# Designing a minibinder against a HEAT repeat protein

The surface our binder covers is a row of helices and short loops on a HEAT repeat domain-containing protein from Methanoregulaceae. Aromatic and aliphatic side chains lie exposed there, bordered by charged ones. All structures and binding effects below are computed, and none has been measured.

Target sequence: MNAGLDHPGEGSSYEQWRTASEMEKEGRSAVAVLIHNLHSDDKWDRIAAADALGNIGDRNTTGPLAKLMLDRDHDVRFATAVALGKLGGATAMQALEQASRDSNHYVRLAAEEALSRLKDGLES

Starting binder, 68 residues: LLEEVRRLAKRSKNKRLVKFFLDTLRYFREKAAEQAAAGEEEEEEDNYSEGSPMFQFFLKVMLELLQQ

A model of the two together, with the target as the first chain:
Amino acid sequence: MNAGLDHPGEGSSYEQWRTASEMEKEGRSAVAVLIHNLHSDDKWDRIAAADALGNIGDRNTTGPLAKLMLDRDHDVRFATAVALGKLGGATAMQALEQASRDSNHYVRLAAEEALSRLKDGLES
Amino acid sequence: LLEEVRRLAKRSKNKRLVKFFLDTLRYFREKAAEQAAAGEEEEEEDNYSEGSPMFQFFLKVMLELLQQ
């Protein structure tokens, strides 16, 4: 179970990450579970799910991820910006533009990097 | 992990990604210094030291991006 978010010696927060990583190998079948985990009370579940969804690359998850940019925890918003940068597309870019005005500087940094990468991919 | 990412960043031609790496490192350092100045028992988890889960997540992200 969860032992605590800042207790890496037990590896509980990394265990959630490893579980999400295994789900990303399952692809489409794992997406529904990962979307559910975006609403977990545990911020590490939300972070790990966002990361996995970004790595799977299913553009249908862009909407749920864009809504996660409203999360109260800035670490969750940071992970979400990273994931949206991996997915790309108009919805992701719109959410990242909003994230570039986030109250938290490190979320803004992630959003700006992701936007730059996506805009470079659009300009040939 | 940090030293591996640093090495990749030094060799990278992607200036924006290197800037993101350096700026975010500075943010982590500044936040860690703020926690130390506040007496660290502000009932806060250590989210900004090199051993913290968020720092490790950030390094994982940088490793992925720099290896593209």
């Amino acid at each position: 179970m969860n032992a605590g978010l800042d207790h890496p010696g037990e590896g509980s927060s990394y265990e959630q990450w490893r579980t999400a990583s295994e789900m990303e190998k399952e692809g489409r079948s794992a997406v529904a579970v990962l979307i559910h985990n975006l609403h977990s009370d545990d911020k590490w579940d939300r972070i790990a799910a966002a990361d996995a969804l970004g790595n799977i690359g299913d553009r249908n998850t862009t909407g749920p991820l864009a809504k996660l940019m409203l999360d109260r925890d800035h670490d969750v918003r940071f992970a979400t910006a990273v994931a949206l940068g991996k997915l790309g597309g108009a919805t992701a870019m719109q959410a990242l533009e909003q994230a570039s005005r986030d109250s938290n500087h490190y979320v803004r940094l992630a959003a700006e990097e992701a936007l730059s990468r996506l805009k470079d991919g659009l300009e040939s | 992990l940090l030293e591996e990412v640093r090495r990749l960043a030094k060799r990278s031609k992607n200036k924006r990604l290197v800037k993101f790496f350096l700026d975010t490192l500075r943010y982590f350092r500044e936040k860690a210094a703020e926690q130390a100045a506040a007496g660290e028992e502000e009932e806060e988890e250590d989210n900004y030291s090199e051993g913290s889960p968020m720092f490790q997540f950030f390094l994982k992200v940088m490793l992925e991006l720099l290896q593209q």

The binder meets this surface with helix 2, helix 3 and the loop between them. Each round makes several changes to the incumbent, the best design so far, so an outcome belongs to the whole set. Changes always refer to binder residues.

## Round 1

With Y27R, F28L, M54I and F58L, predicted affinity is far lower. In the incumbent, Y27 and F28 of helix 2 lie against target Y106, while M54 of helix 3 contacts target W44, D75 and F78. The variant has no reliable pose, perhaps because it gives up three aromatic rings at once.

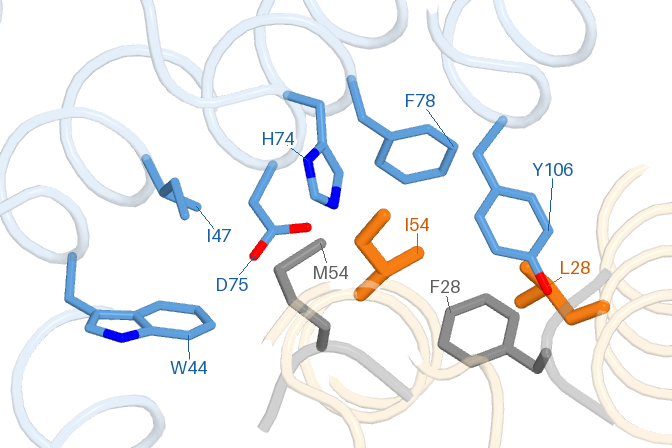
M54I and F28L near target W44, F78 and Y106, with old side chains gray, new ones orange and target residues blue. These views use one predicted model apiece and draw its polar contacts as dashes; the discussion ignores those that don't recur across predictions.

## Round 2

F20L, T24H, F28Y and L65F make a poorer predicted binder. F20, in helix 2, rests on target F78, L109, A110 and E113; leucine reaches only Y106 and L109. Binder H24 stays on target Y106, but Y28 leaves it, and F65 adds target E113. The pose shifts and binder R16 loses its salt bridge to target D120, losses that new contacts apparently cannot offset.

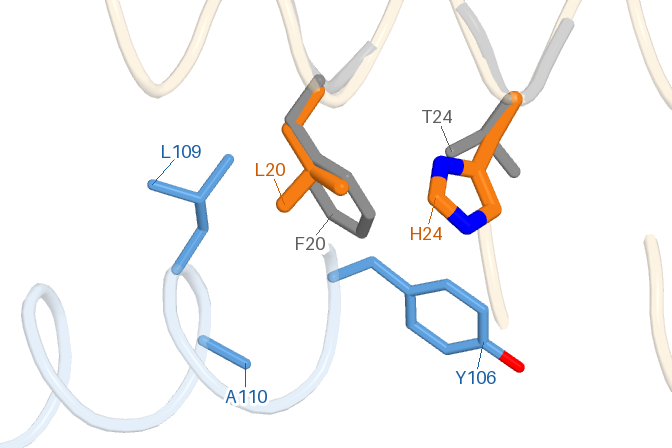
F20L and T24H near target Y106, L109 and A110, with the old binder laid onto the new pose.

## Round 3

R16K, F20W, T24S and E64L sharply underperform in silico. Binder R16 and E64 normally form salt bridges with target D120 and K86. Lysine keeps the charge, but leucine cannot pair with K86, and tryptophan may crowd position 20. No dependable pose emerges to check these ideas.

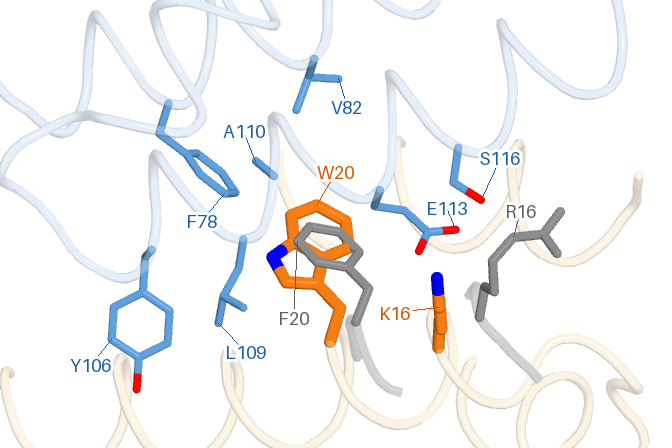
F20W and R16K near target F78, L109, E113 and S116.

## Round 4

The set F20I, E45M, M54I and E64D is expected to reduce affinity greatly. E45, in the loop, loses the charge that pairs with target K43, although that also removes a likely repulsion from D75. Branched isoleucine may fit poorly where F20 and M54 meet target F78, but the variant's placement is uncertain.

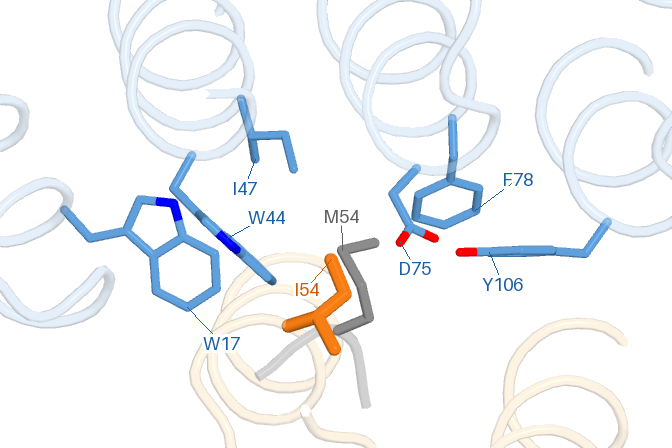
M54I near target W44, I47, D75 and F78.

## Round 5

After F20L, E45D, D46E and S52T, the modelled interface deteriorates and its pose is unresolved. Loop residues D46 and S52 have no lasting target contacts to lose. Suspicion therefore falls on the missing ring at 20 and the shorter reach of binder D45 toward target K43.

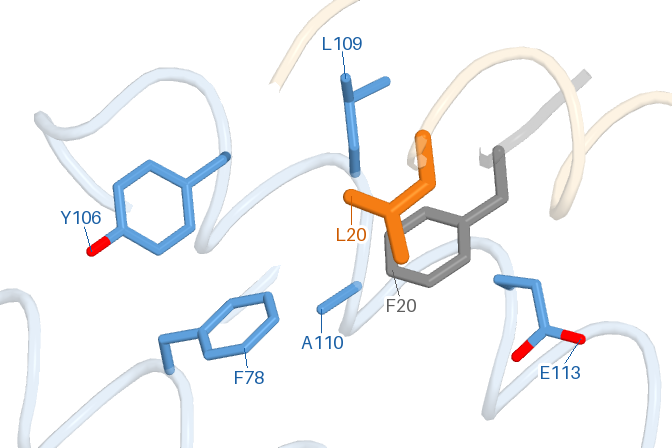
F20L near target F78, L109, A110 and E113.

## Round 6

F20W, Y27H, F57I and F58W give a much poorer predicted binder. F57, in helix 3, spans target W17, D51, F78 and A79, which isoleucine probably cannot do. Histidine may also miss the hydrogen bond from binder Y27 to target N104. The new contacts cannot be read with confidence.

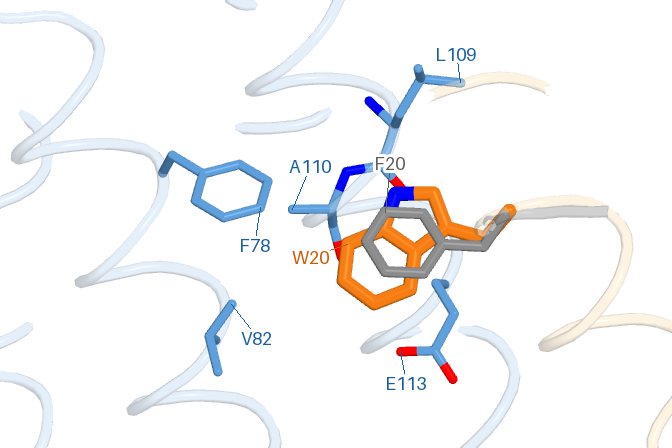
F20W near target F78, L109 and E113, with the variant laid onto the earlier pose.

## Round 7

Predicted affinity is far lower with R16H, F20H, E45Y and F57I. Histidine is short and mostly neutral, a weak substitute for arginine opposite target D120. Both phenylalanines that press on target F78 also go, which may explain why no settled pose appears.

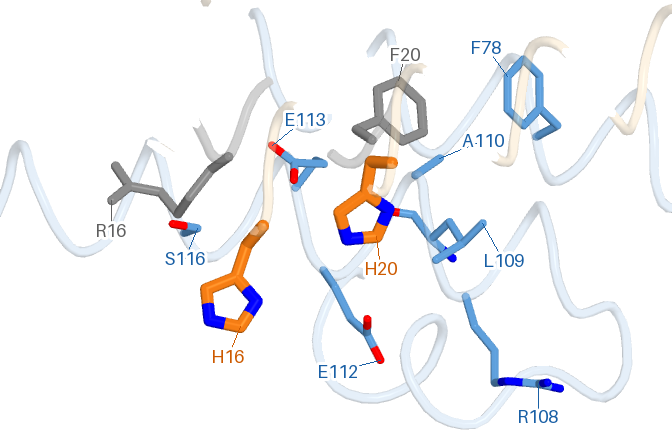
F20H and R16H near target F78, L109, E113 and S116.

## Round 8

R16E, F20A, D46S and N47Q underperform by a wide margin in silico, leaving the pose uncertain. Glutamate at 16 would face the like charge of target D120, and alanine strips away most of the packing surface at 20. Binder N47, which hydrogen-bonds to target D75, is also lengthened.

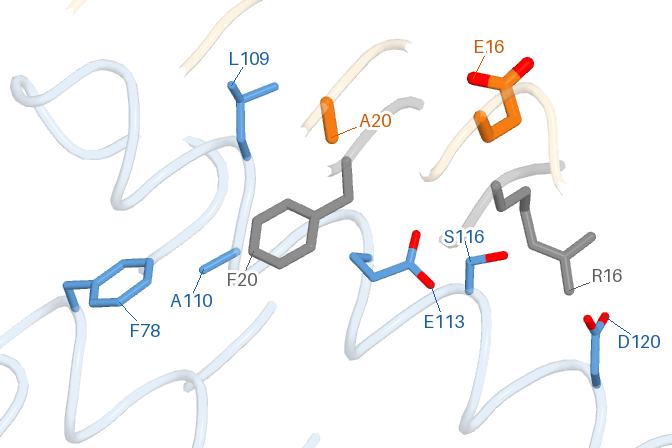
F20A and R16E near target F78, L109, E113 and D120.

## Round 9

Under R16E, F28Y, E45L and E64K, the modelled interface deteriorates badly. The binder's charges opposite target D120 and K86 are reversed, and the one opposite K43 is removed. There is no trustworthy pose, and since F20 and F57 are intact, those rings alone seem insufficient.

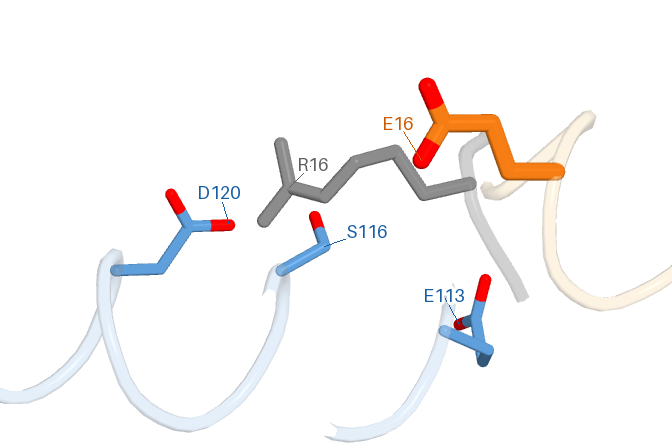
R16E near target E113, S116 and D120.

## Round 10

R16V, F20V, S52M and M54I are expected to reduce affinity. Valine cannot form a salt bridge with target D120 and offers little surface to L109 and A110. Isoleucine lacks methionine's flexible reach between target W44 and F78. Without a firm pose, these remain inferences.

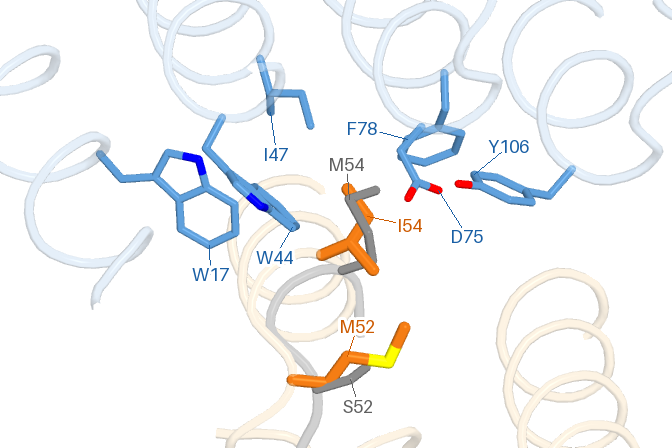
M54I and S52M near target W44, I47, D75 and F78.

## Round 11

D23Y, Y27W, M54L and F57L yield a far poorer predicted binder, with no well-defined pose. Helix 2 gains bulk where it meets target L109 and Y106, while helix 3 loses its ring against F78. The replacements are largely hydrophobic, suggesting that shape matters as well as greasiness.

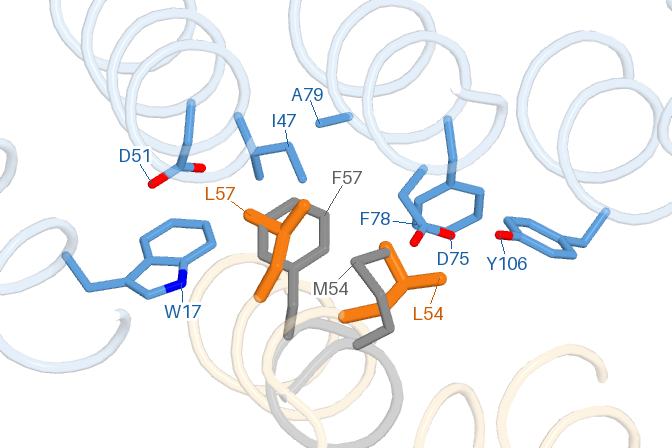
F57L and M54L near target W17, D51, D75 and F78.

## Round 12

With K10R, F20Y, L66F and Q67L, the modelled interface improves. Binder Y20 keeps the contacts with target L109, A110 and E113 but lets go of F78. Tyrosine preserves the ring's shape, and its hydroxyl may suit the partly polar surroundings. Positions 10, 66 and 67 make no steady target contact, so the contacts do not explain the gain. All four changes enter the incumbent.

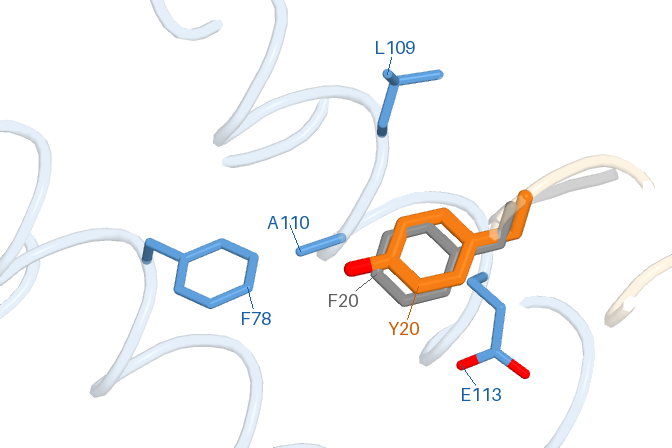
F20Y near target F78, L109, A110 and E113.

## Round 13

R16L, T24N, F58V and L65F leave predicted affinity much lower. Leucine forfeits the salt bridge to target D120. In this incumbent F58 leans on target F78 and L65 on R117, so helix 3 shrinks at one contact and swells at another. The pose is too doubtful to say which matters.

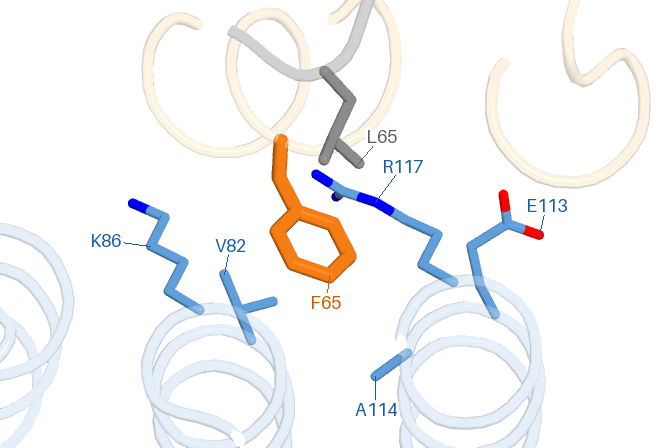
L65F near target K86, E113 and R117.

## Round 14

Next come L17M, Y20R, D23G and T24S, which strongly underperform in silico. These helix 2 positions face target L109 and E113. Arginine might pair with E113 but lacks the ring that covers L109 and A110, and glycine may loosen the helix. No convincing pose is found.

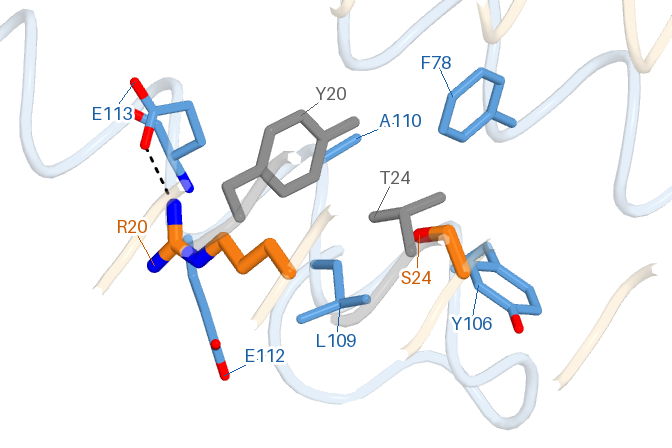
Y20R and T24S near target Y106, L109 and E113.

## Round 15

A large drop in affinity is expected from L17Y, Y27T, F57N and L65W. Threonine is probably too short to replace Y27 against target N104, H105 and Y106, and asparagine brings a polar amide to the nonpolar F78 and A79. Extra bulk at 17 and 65 does not rescue the pose, which is unreliable.

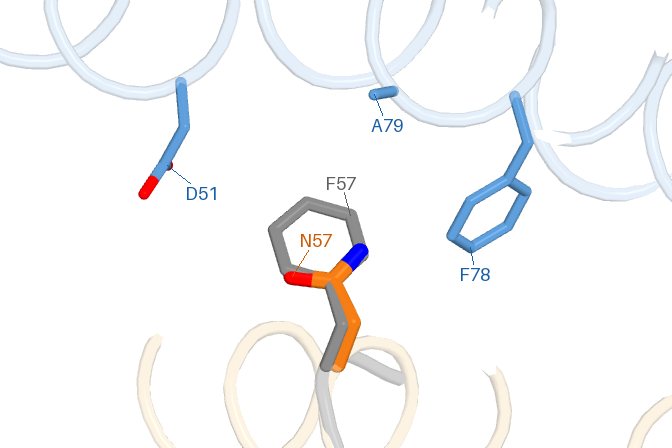
F57N near target D51, F78 and A79, with the variant laid onto the earlier pose.

## Round 16

R29Y, E44S, D46N and N47G produce a better predicted binder. None of these positions holds a steady contact beforehand, N47 having already lost its hydrogen bond. Now binder N46 grazes target K43 and W44, and the unchanged Y48 packs against and hydrogen-bonds to target D75. Shedding two acids and adding a flexible glycine may help the loop settle beside that aspartate. The set is carried forward.

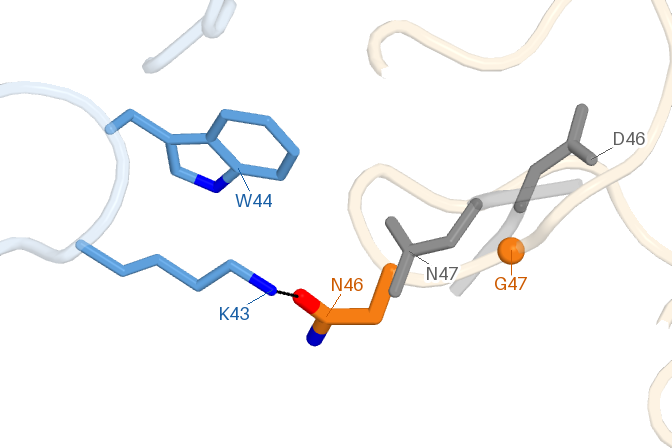
D46N and N47G near target K43 and W44, with the old binder laid onto the new pose.

## Round 17

The modelled interface deteriorates severely with E45I, G51L, F57L and E64D. Binder E45 now hydrogen-bonds to target W44 and the backbone of S13, which isoleucine's side chain cannot do. F57 again loses its ring, and aspartate may fall short of target K86. The variant has no clear pose.

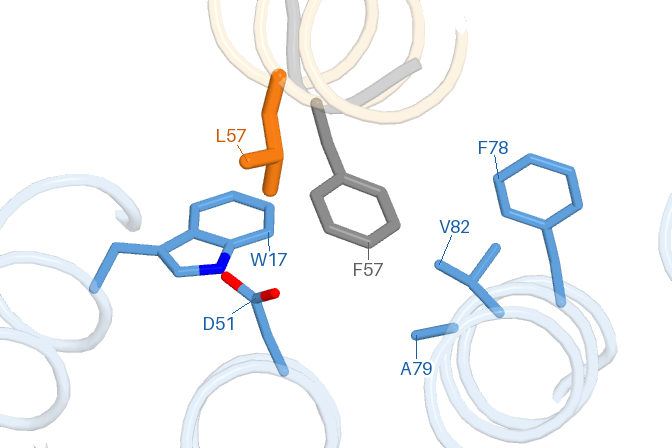
F57L near target W17, D51, F78 and V82, with the variant laid onto the earlier pose.

## Round 18

K31E, E42A, S49G and V61F outperform the incumbent in silico. Valine at 61, in helix 3, touches only target V82; phenylalanine also reaches K86, whose long aliphatic stem can support a ring. The other three positions stay clear of lasting contacts, so V61F is the likeliest contributor, though it is not tested alone. All four are kept.

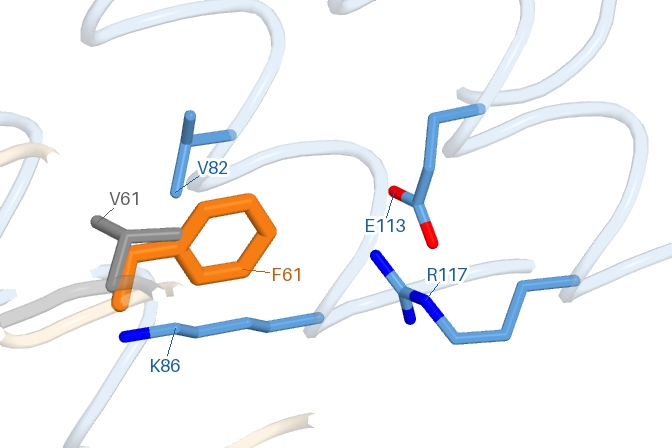
V61F near target V82, K86, E113 and R117.

## Round 19

For L17R, F28M, Y48F and F57W, predicted affinity is far lower and the pose is indeterminate. Y48F deletes the hydroxyl available for hydrogen bonds to target H74 and D75, and F28M removes a ring from target Y106. Tryptophan may overfill the site that binder F57 occupies between target W17, F78 and V82.

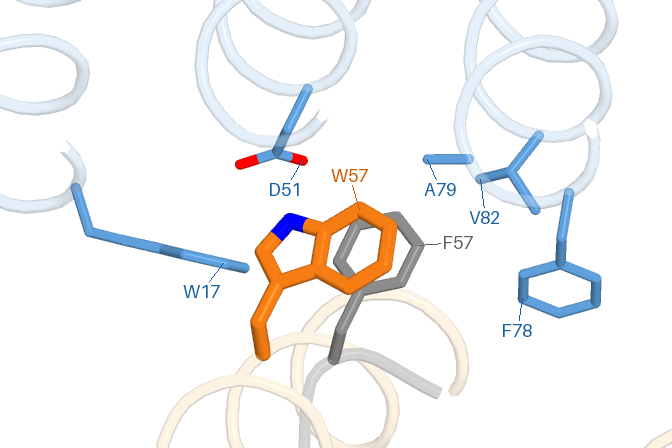
F57W near target W17, D51, F78 and V82.

## What the target wants

The best design comes from round 18 and combines the changes of rounds 12, 16 and 18. It is a far better predicted binder than the start, with a confidently modelled interface.

Final sequence: LLEEVRRLARRSKNKRLVKYFLDTLRYFYEEAAEQAAAGEEAESENGYGEGSPMFQFFLKFMLELFLQ

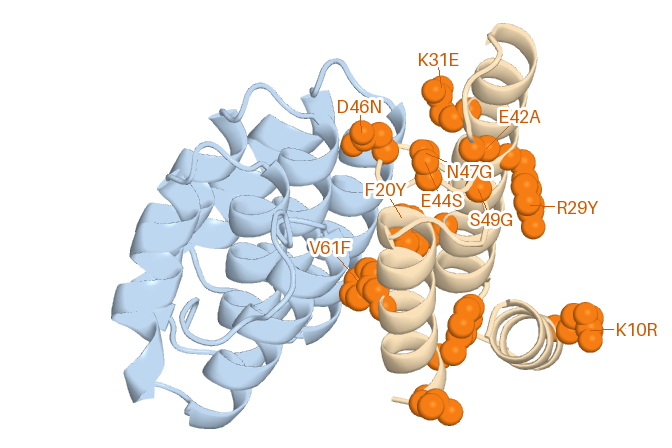
The final complex, with the target pale blue, the binder pale orange and side chains that differ from the start as orange spheres.

On helix 3, the predictions favor a hydrophobic face around target F78 and V82: flexible methionine at 54, phenylalanine at 57 and 61, and leucine at 65 against target R117. Every set replacing F57 fares much worse, whether the substitute is smaller or larger.

On helix 2, they favor a six-membered aromatic ring at 20, tyrosine in the best design, over target L109, A110 and E113. Binder Y27 and F28 cover target Y106, with Y27 also hydrogen-bonding to N104.

Around these patches, the models prefer long, complementary charges: binder R16 for target D120 and binder E64 for target K86. In the loop, they retain E45 beside target S13 and W44, and Y48 for hydrogen bonds to target H74 and D75, while accepting smaller or neutral neighbors.

The predictions argue against reversing or shortening those charged side chains, putting isoleucine at 54, or placing aliphatic residues or tryptophan at 20 and 57. Because changes always come in groups, each of these preferences is an inference from the overall pattern.